The target is the ribonuclease P protein component from Deferribacter.

Target sequence: MKFTFKKYERIRKKKEFEHVFSSGRWLNSKYVDICYAFGQSRKAGFIVSKKISKKAVIRNKVKRKLREIYRLNKHSLPDNLQLIIVAKKGVDKLKYSDLENEIKTLFNYISDKID

Starting binder: EIEELLDDFDLESKDEEDFLGNFYAVLYVFHREYFGDDEEEFREFIREGSRLKDEAKKNGEDLVDVLRRFLERRLNQ

The predicted pose of the binder on its target:
Amino acid sequence: MKFTFKKYERIRKKKEFEHVFSSGRWLNSKYVDICYAFGQSRKAGFIVSKKISKKAVIRNKVKRKLREIYRLNKHSLPDNLQLIIVAKKGVDKLKYSDLENEIKTLFNYISDKID
Amino acid sequence: EIEELLDDFDLESKDEEDFLGNFYAVLYVFHREYFGDDEEEFREFIREGSRLKDEAKKNGEDLVDVLRRFLERRLNQ
């Protein structure tokens, strides 16, 4: 079981974004929204807008936190699930543990729905 | 409002991954804010937005202008 996040797991191309957004389902939460769909492999994308902070260093810090949380918890999801996490206002003020708990709750919900 | 949304995302990023994420995020945030959570309507909206992006690139048009008109038209329907 690997807890890495490699380039082939990143959503990077137009077709990859389109697949998740145009065939997926949404979960809404206080600090993140998740859109998820099935595909041929694990994939994840992370979106942090200037609405959260105009400072790129802060947006990149949030993105890094989201990637780490995904990397460490992705095995609670099916190995063919693809998702995009969209950060919402206030996420940059959260402790890592609070953000992780919110995301883990959403991952558990997704897993329960699939079963 | 639409202008704030377009400013919130970097639609002129030179990194293709960042650009694509920002573009689809604009469509997502817009649709959710104004039209709610209907997944089928959102899927159709995403496909239309993606087609307009490809046409703007093909025609050498300013993507921000094309997207602004698309979003404004959608609000007036």
């Amino acid at each position: 079981m690997k807890f890495t996040f490699k380039k082939y797991e990143r959503i990077r191309k137009k077709k990859e974004f389109e697949h998740v957004f145009s065939s997926g389902r949404w979960l809404n939460s206080k600090y993140v929204d998740i859109c998820y769909a099935f595909g041929q492999s694990r994939k994840a994308g992370f979106i942090v807008s200037k609405k959260i902070s105009k400072k790129a260093v802060i947006r990149n810090k949030v993105k890094r936190k989201l990637r780490e949380i995904y990397r460490l918890n992705k095995h609670s999801l099916p190995d063919n699930l693809q998702l995009i996490i969209v950060a919402k206002k206030g996420v940059d003020k959260l402790k890592y543990s609070d953000l992780e708990n919110e995301i883990k709750t959403l991952f558990n919900y997704i897993s329960d729905k699939i079963d | 409002e639409i202008e704030e949304l377009l400013d919130d995302f970097d639609l002129e990023s030179k990194d293709e991954e960042d650009f694509l994420g920002n573009f689809y995020a604009v469509l997502y945030v817009f649709h959710r804010e104004y039209f709610g959570d209907d997944e089928e309507e959102f899927r159709e909206f995403i496909r239309e937005g993606s087609r307009l992006k490809d046409e703007a690139k093909k025609n050498g048009e300013d993507l921000v202008d094309v997207l602004r008109r698309f979003l404004e038209r959608r609000l007036n329907q």

All structures and binding outcomes here came from computed predictions of the interface, not from measurements.

## Design 1

Y24→F removed a hydroxyl from the binder's second helix, where the tyrosine had packed against target F17, E18 and F21 and hydrogen-bonded to E18. Predicted affinity rose, and this design became the incumbent. Phenylalanine gave up the hydrogen bond but kept the packing and added target K14. The site probably suited a plain hydrophobic ring better than a polar-tipped one.

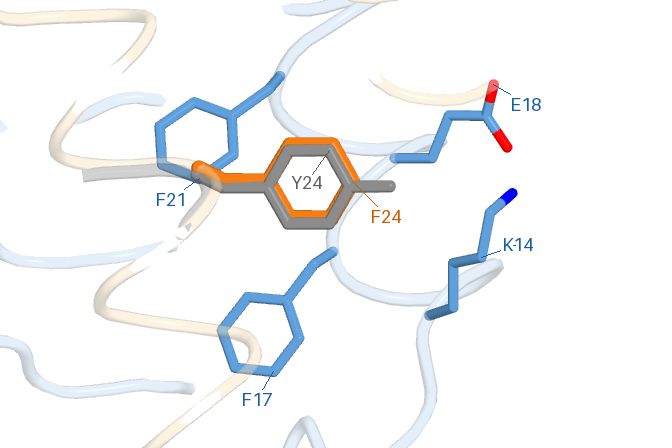
Y24→F beside target K14, F17, E18 and F21, with the old side chain gray, the new one orange and target residues blue. In every panel, a dashed line is a polar contact in that particular model; some don't hold up in repeat predictions, and the text doesn't count them.

## Design 2

D8→Q neutralized a first-helix residue that had shared a backbone hydrogen bond with target K50 and both packed and formed a salt bridge with K51. Predicted affinity held steady, so the incumbent stayed. Glutamine lost only the salt bridge, which apparently contributed little.

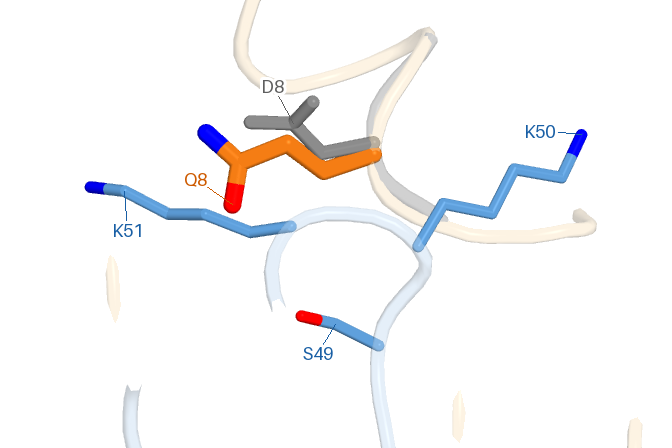
D8→Q near target S49, K50 and K51.

## Design 3

Y28→K replaced a second-helix ring that had rested on target W26 and hydrogen-bonded to D33. The calculation strongly disfavored it, and it was dropped. No reliable bound structure emerged. Lysine might have paired with D33, but it probably could not replace a broad aromatic surface against tryptophan.

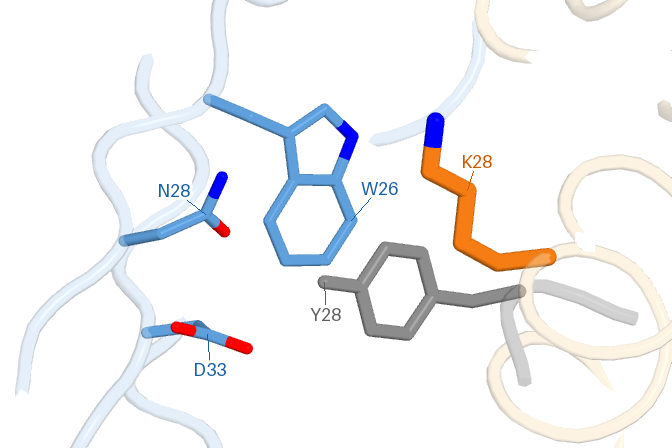
Y28→K with target W26, N28 and D33.

## Design 4

D8→S shortened the aspartate that contacted target K50 and K51. The design was about as likely to bind, by the model, and was not kept. Like glutamine, serine lost the salt bridge while retaining the packing and backbone hydrogen bond, suggesting that the main chain mattered more here than the charge.

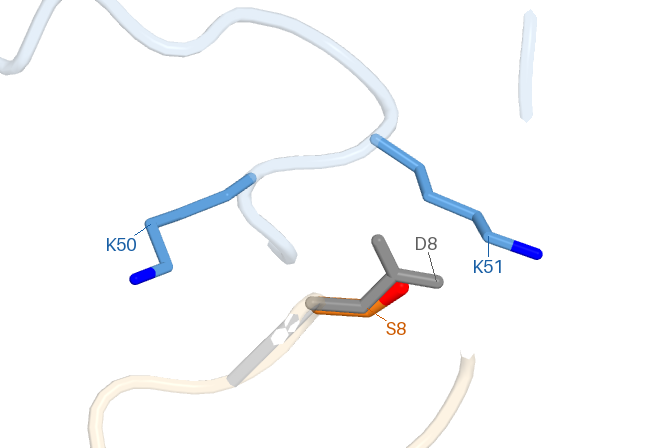
D8→S beside target K50 and K51.

## Design 5

F42→N and S50→V altered the third helix. F42 had packed against target F21 and W26, while S50 had hydrogen-bonded to target K14 and E18. The calculation showed no real preference, leaving the incumbent in place. N42 made no lasting contact, and V50 only grazed K14 and E18. The contacts did not explain why these losses were tolerated.

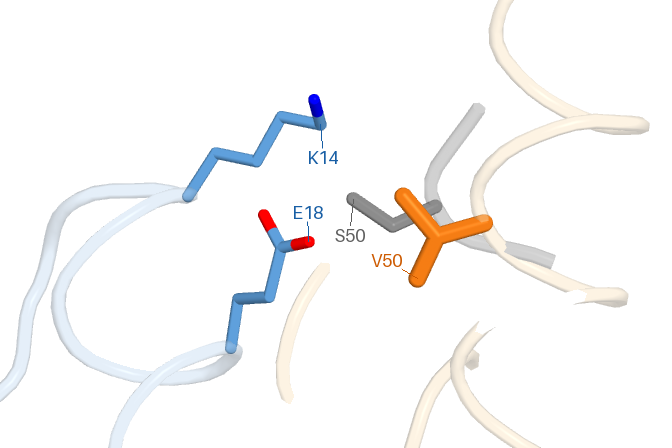
S50→V near target K14 and E18.

## Design 6

E17→W came with R43→E. In the second helix, E17 had formed salt bridges with target R10 and R12. In the third, R43 had touched target S22, S23 and the G24 backbone, close to the like-charged R25. Predicted affinity fell sharply, and both changes were discarded. The model found no convincing placement for the binder. A bulky tryptophan or the loss of R43's contacts could have been responsible.

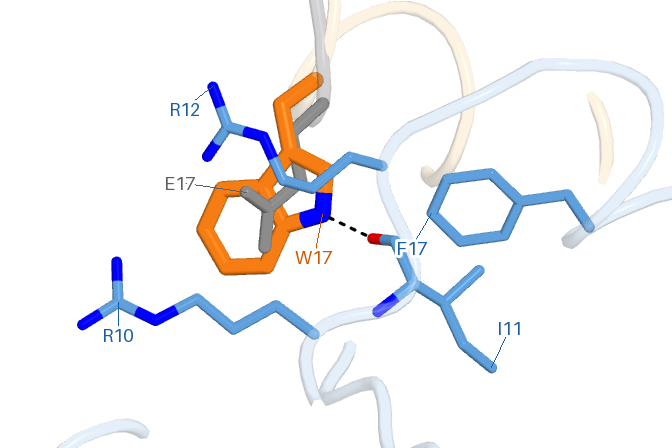
E17→W with target R10, I11, R12 and F17.

## Design 7

F9→Y added a hydroxyl to a loop residue lying against target S49, and A25→L enlarged a second-helix residue touching target I47. Together they were expected to enhance affinity greatly, and both entered the incumbent.

Y9 stayed on S49, while L25 reached target F21, I47 and V86, plausibly filling hydrophobic space that alanine had left empty. Binder D10 also gained packing on target K50 and a salt bridge with R59, while binder Y28 lost its hydrogen bond to target D33. Neither change was tested alone.

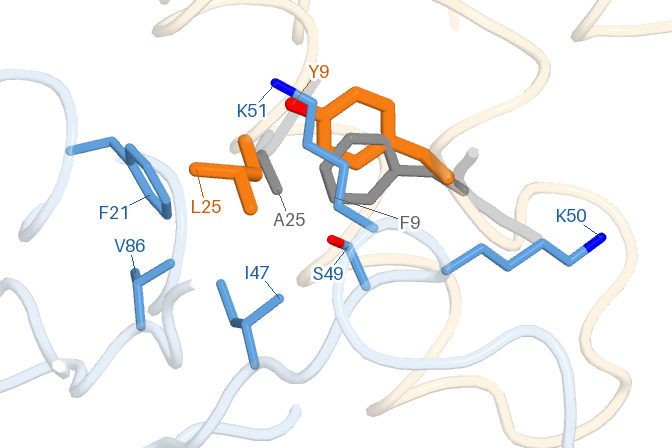
A25→L and F9→Y among target F21, I47, S49, K50, K51 and V86.

## Design 8

Y9→F and F24→Y restored two starting residues. Y9 had touched target S49, and F24 had packed against target K14, F17, E18 and F21. This design was much less likely to bind, by the model, so the incumbent stood. F9 still met S49, but Y24 lost K14 and made no hydrogen bond to E18. That agreed with design 1, although the hydroxyl removed at position 9 may also have mattered.

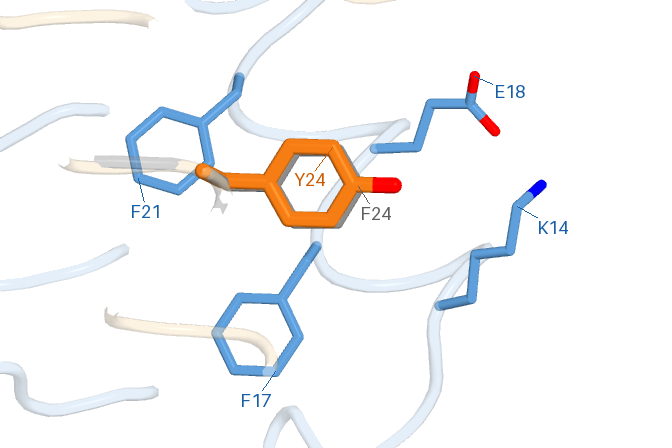
F24→Y against target K14, F17, E18 and F21.

## Design 9

N22→Q lengthened a second-helix residue that had only brushed target I47 and S49. R43→H replaced an arginine that had packed on target S22 and hydrogen-bonded to its backbone. The calculation favored the pair, which was carried forward. Q22 reached the backbone of target V48, and H43 kept the S22 contacts while adding packing on S23 and a hydrogen bond to the G24 backbone. Either new bond could have helped anchor the binder.

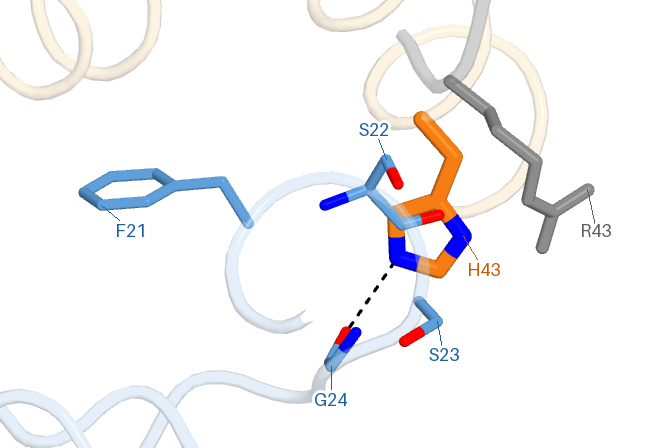
R43→H near target F21, S22, S23 and G24.

## Design 10

E17→V and D18→S removed neighboring acids. E17 had paired with target R10 and packed against R12 and F17, while D18 had paired with target K63. Predicted affinity plunged, and the incumbent was retained. There was no trustworthy complex to inspect. Losing both charges beside a basic surface may have been costly, as may introducing valine, which is short and poorly suited to helices.

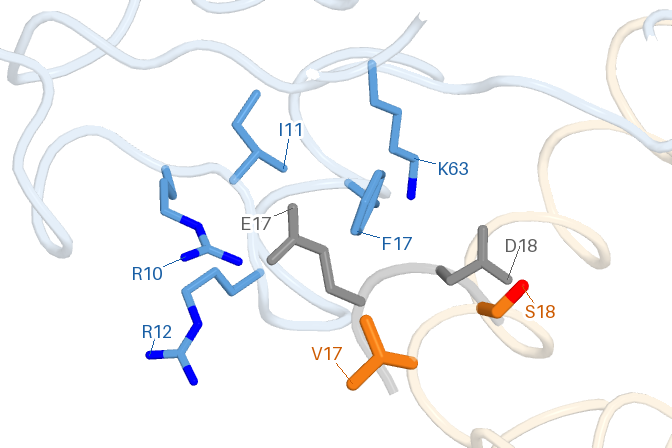
E17→V and D18→S laid onto the earlier design's pose, with target R10, I11, R12, F17 and K63.

## Design 11

R32→T shortened a second-helix residue hydrogen-bonded to target N28, and I46→Y enlarged a third-helix residue packed against target F21 and S22. The combination was expected to reduce affinity severely and was set aside. Its binding mode was uncertain. Tyrosine may have crowded F21, but the effect of shortening R32 could not be separated out.

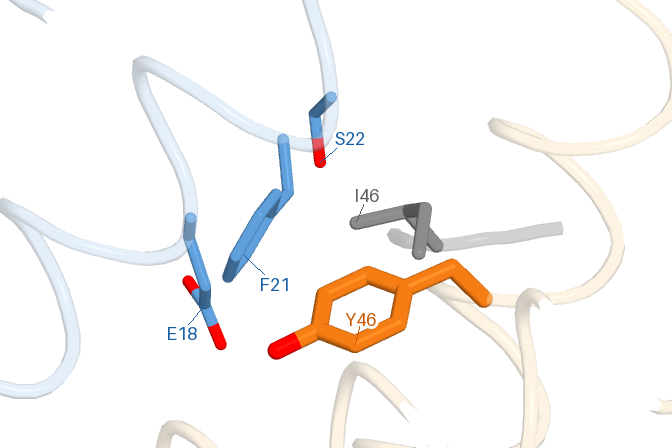
I46→Y beside target E18, F21 and S22.

## Design 12

E3→A, F35→L and K53→L changed one residue in each helix. Only K53 had consistently touched the target, at K14. The result was more likely to bind, by the model, and became the incumbent. L53 still packed on K14, while A3 and L35 made no stable contact. Removing a positive charge beside a lysine may have helped, though the unchanged contacts could not settle which change mattered.

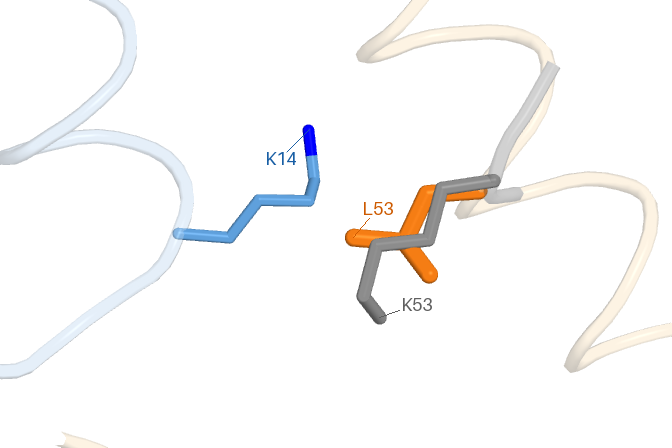
K53→L next to target K14.

## Design 13

D8→Q returned, this time with V29→E and F42→I. D8 had hydrogen-bonded to the target's K50 backbone and packed on K51, V29 in the second helix had lacked a regular partner, and F42 had touched target F21. Predicted affinity rose, and all three were kept.

Q8 now made backbone hydrogen bonds with both K50 and K51, E29 formed a salt bridge with K51, and I42 lost touch with the target. Since D8→Q alone had been neutral earlier, the new salt bridge was an appealing but unproven explanation.

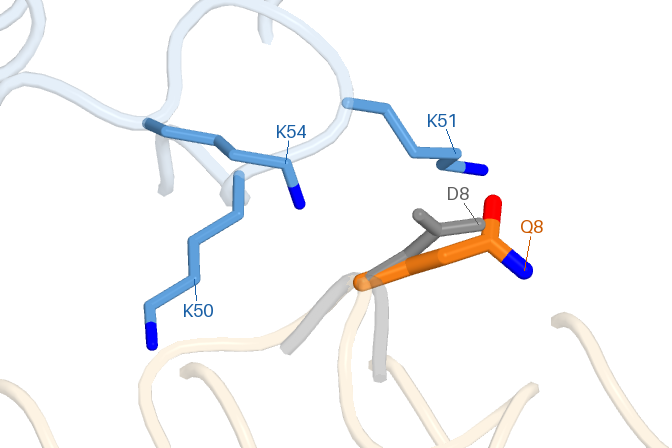
D8→Q near target K50, K51 and K54.

## Design 14

E17→M removed the acid that paired with target R10 and R12 and packed on R12 and F17. Predicted affinity was essentially unchanged, and glutamate stayed. Methionine lost both salt bridges but preserved the packing. A long, flexible side chain therefore seemed sufficient, so the lost charge at position 17 was unlikely to explain designs 6 and 10 by itself.

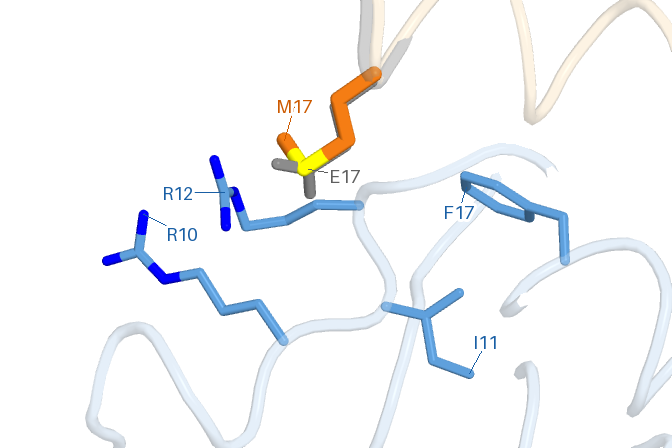
E17→M with target R10, I11, R12 and F17.

## Design 15

D7→E extended a first-helix residue that had skimmed target K50, while F24→E replaced the ring lying against target K14, F17, E18 and F21. The design was heavily disfavored by the calculation and went no further. E7 remained marginal, and E24 gained a salt bridge with K14. That probably could not repay the cost of placing a carboxylate against two phenylalanines and the acidic E18.

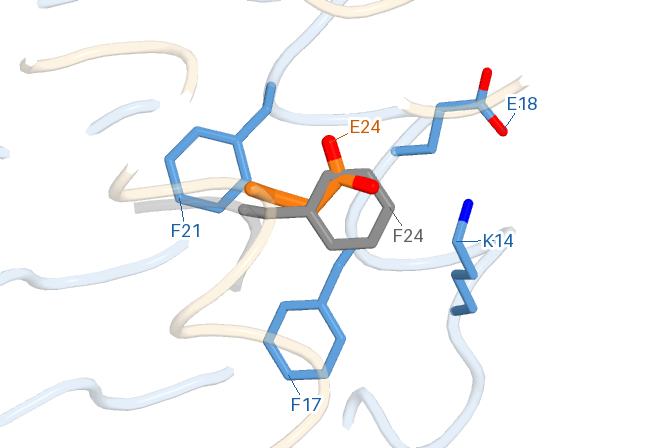
F24→E among target K14, F17, E18 and F21.

## Design 16

Y9→D, F24→W and E29→D were combined. Y9 had rested on target S49, F24 had packed on the target helix carrying K14 and F21, and E29 had paired with target K51. By the model, binding became far less likely, and none was adopted.

D9 shifted to target K50, W24 lost K14, and the shorter D29 no longer held K51. Binder Q8 also lost both backbone hydrogen bonds, and binder D10 its salt bridge with target R59. The damage may have been spread over several sites.

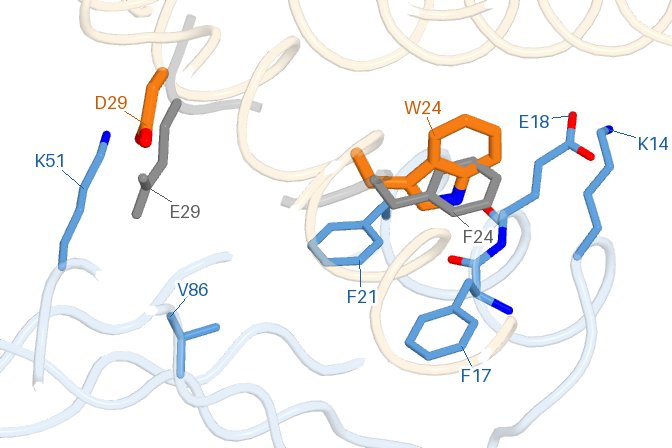
F24→W and E29→D with target K14, F17, E18, F21, K51 and V86.

## Design 17

Q22→N shortened the residue hydrogen-bonded to the target's V48 backbone, and D54→A removed a third-helix acid paired with target K14. Predicted affinity hardly moved, so the incumbent remained. N22 lost the hydrogen bond, and A54 kept only packing on K14. New contacts from binder Y9 to target K51 and binder E12 to target K50 may have compensated.

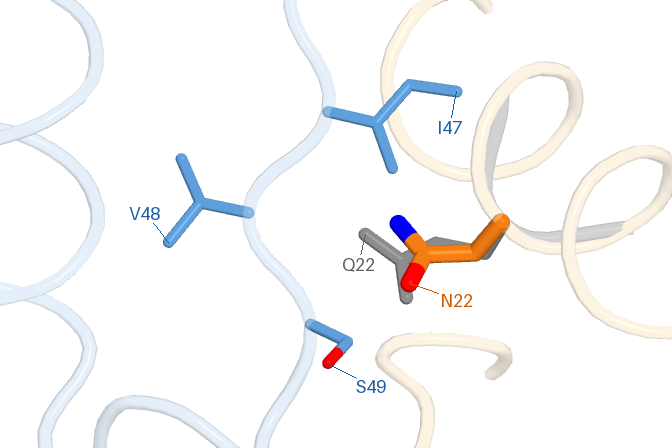
Q22→N beside target I47, V48 and S49.

## What the predictions favor

Design 13 was the best overall, with a confidently modelled interface and much higher predicted affinity than the starting binder.

Final binder: EIAELLDQYDLESKDEEDFLGQFFLVLYEFHREYLGDDEEEIHEFIREGSRLLDEAKKNGEDLVDVLRRFLERRLNQ

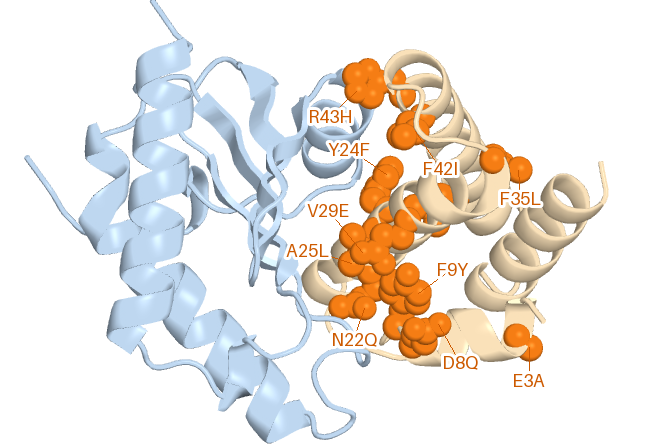
The final complex, with the target pale blue, the binder pale orange and side chains that differ from the start shown as orange spheres.

The predictions favor a hydrophobic face on the binder's second helix: phenylalanine at 24 against target F17 and F21, leucine at 25 against target I47 and V86, and tyrosine at 28 against target F21 and W26. Positions 24 and 28 have support from single changes, whereas L25 arrived together with Y9. Binder L20 and I46 extend this packing.

Around that face, the favored design hydrogen-bonds to the target backbone through binder Q8, Q22 and H43. It also sets binder D10, D18 and E29 against target R59, K63 and K51, respectively. Not every polar contact appears necessary: position 8 tolerated neutral residues, 17 accepted methionine, and 22, 50 and 54 gave up polar contacts in paired changes without a net predicted cost.

The calculations argue against lysine at 28 and tyrosine at 24. Glutamate or tryptophan at 24, aspartate at 9 or 29, tryptophan or valine at 17, serine at 18, threonine at 32, glutamate at 43 and tyrosine at 46 also warrant caution, though each was disfavored only in combination. Overall, the predictions favor keeping the hydrophobic face snug and placing acids around its edge.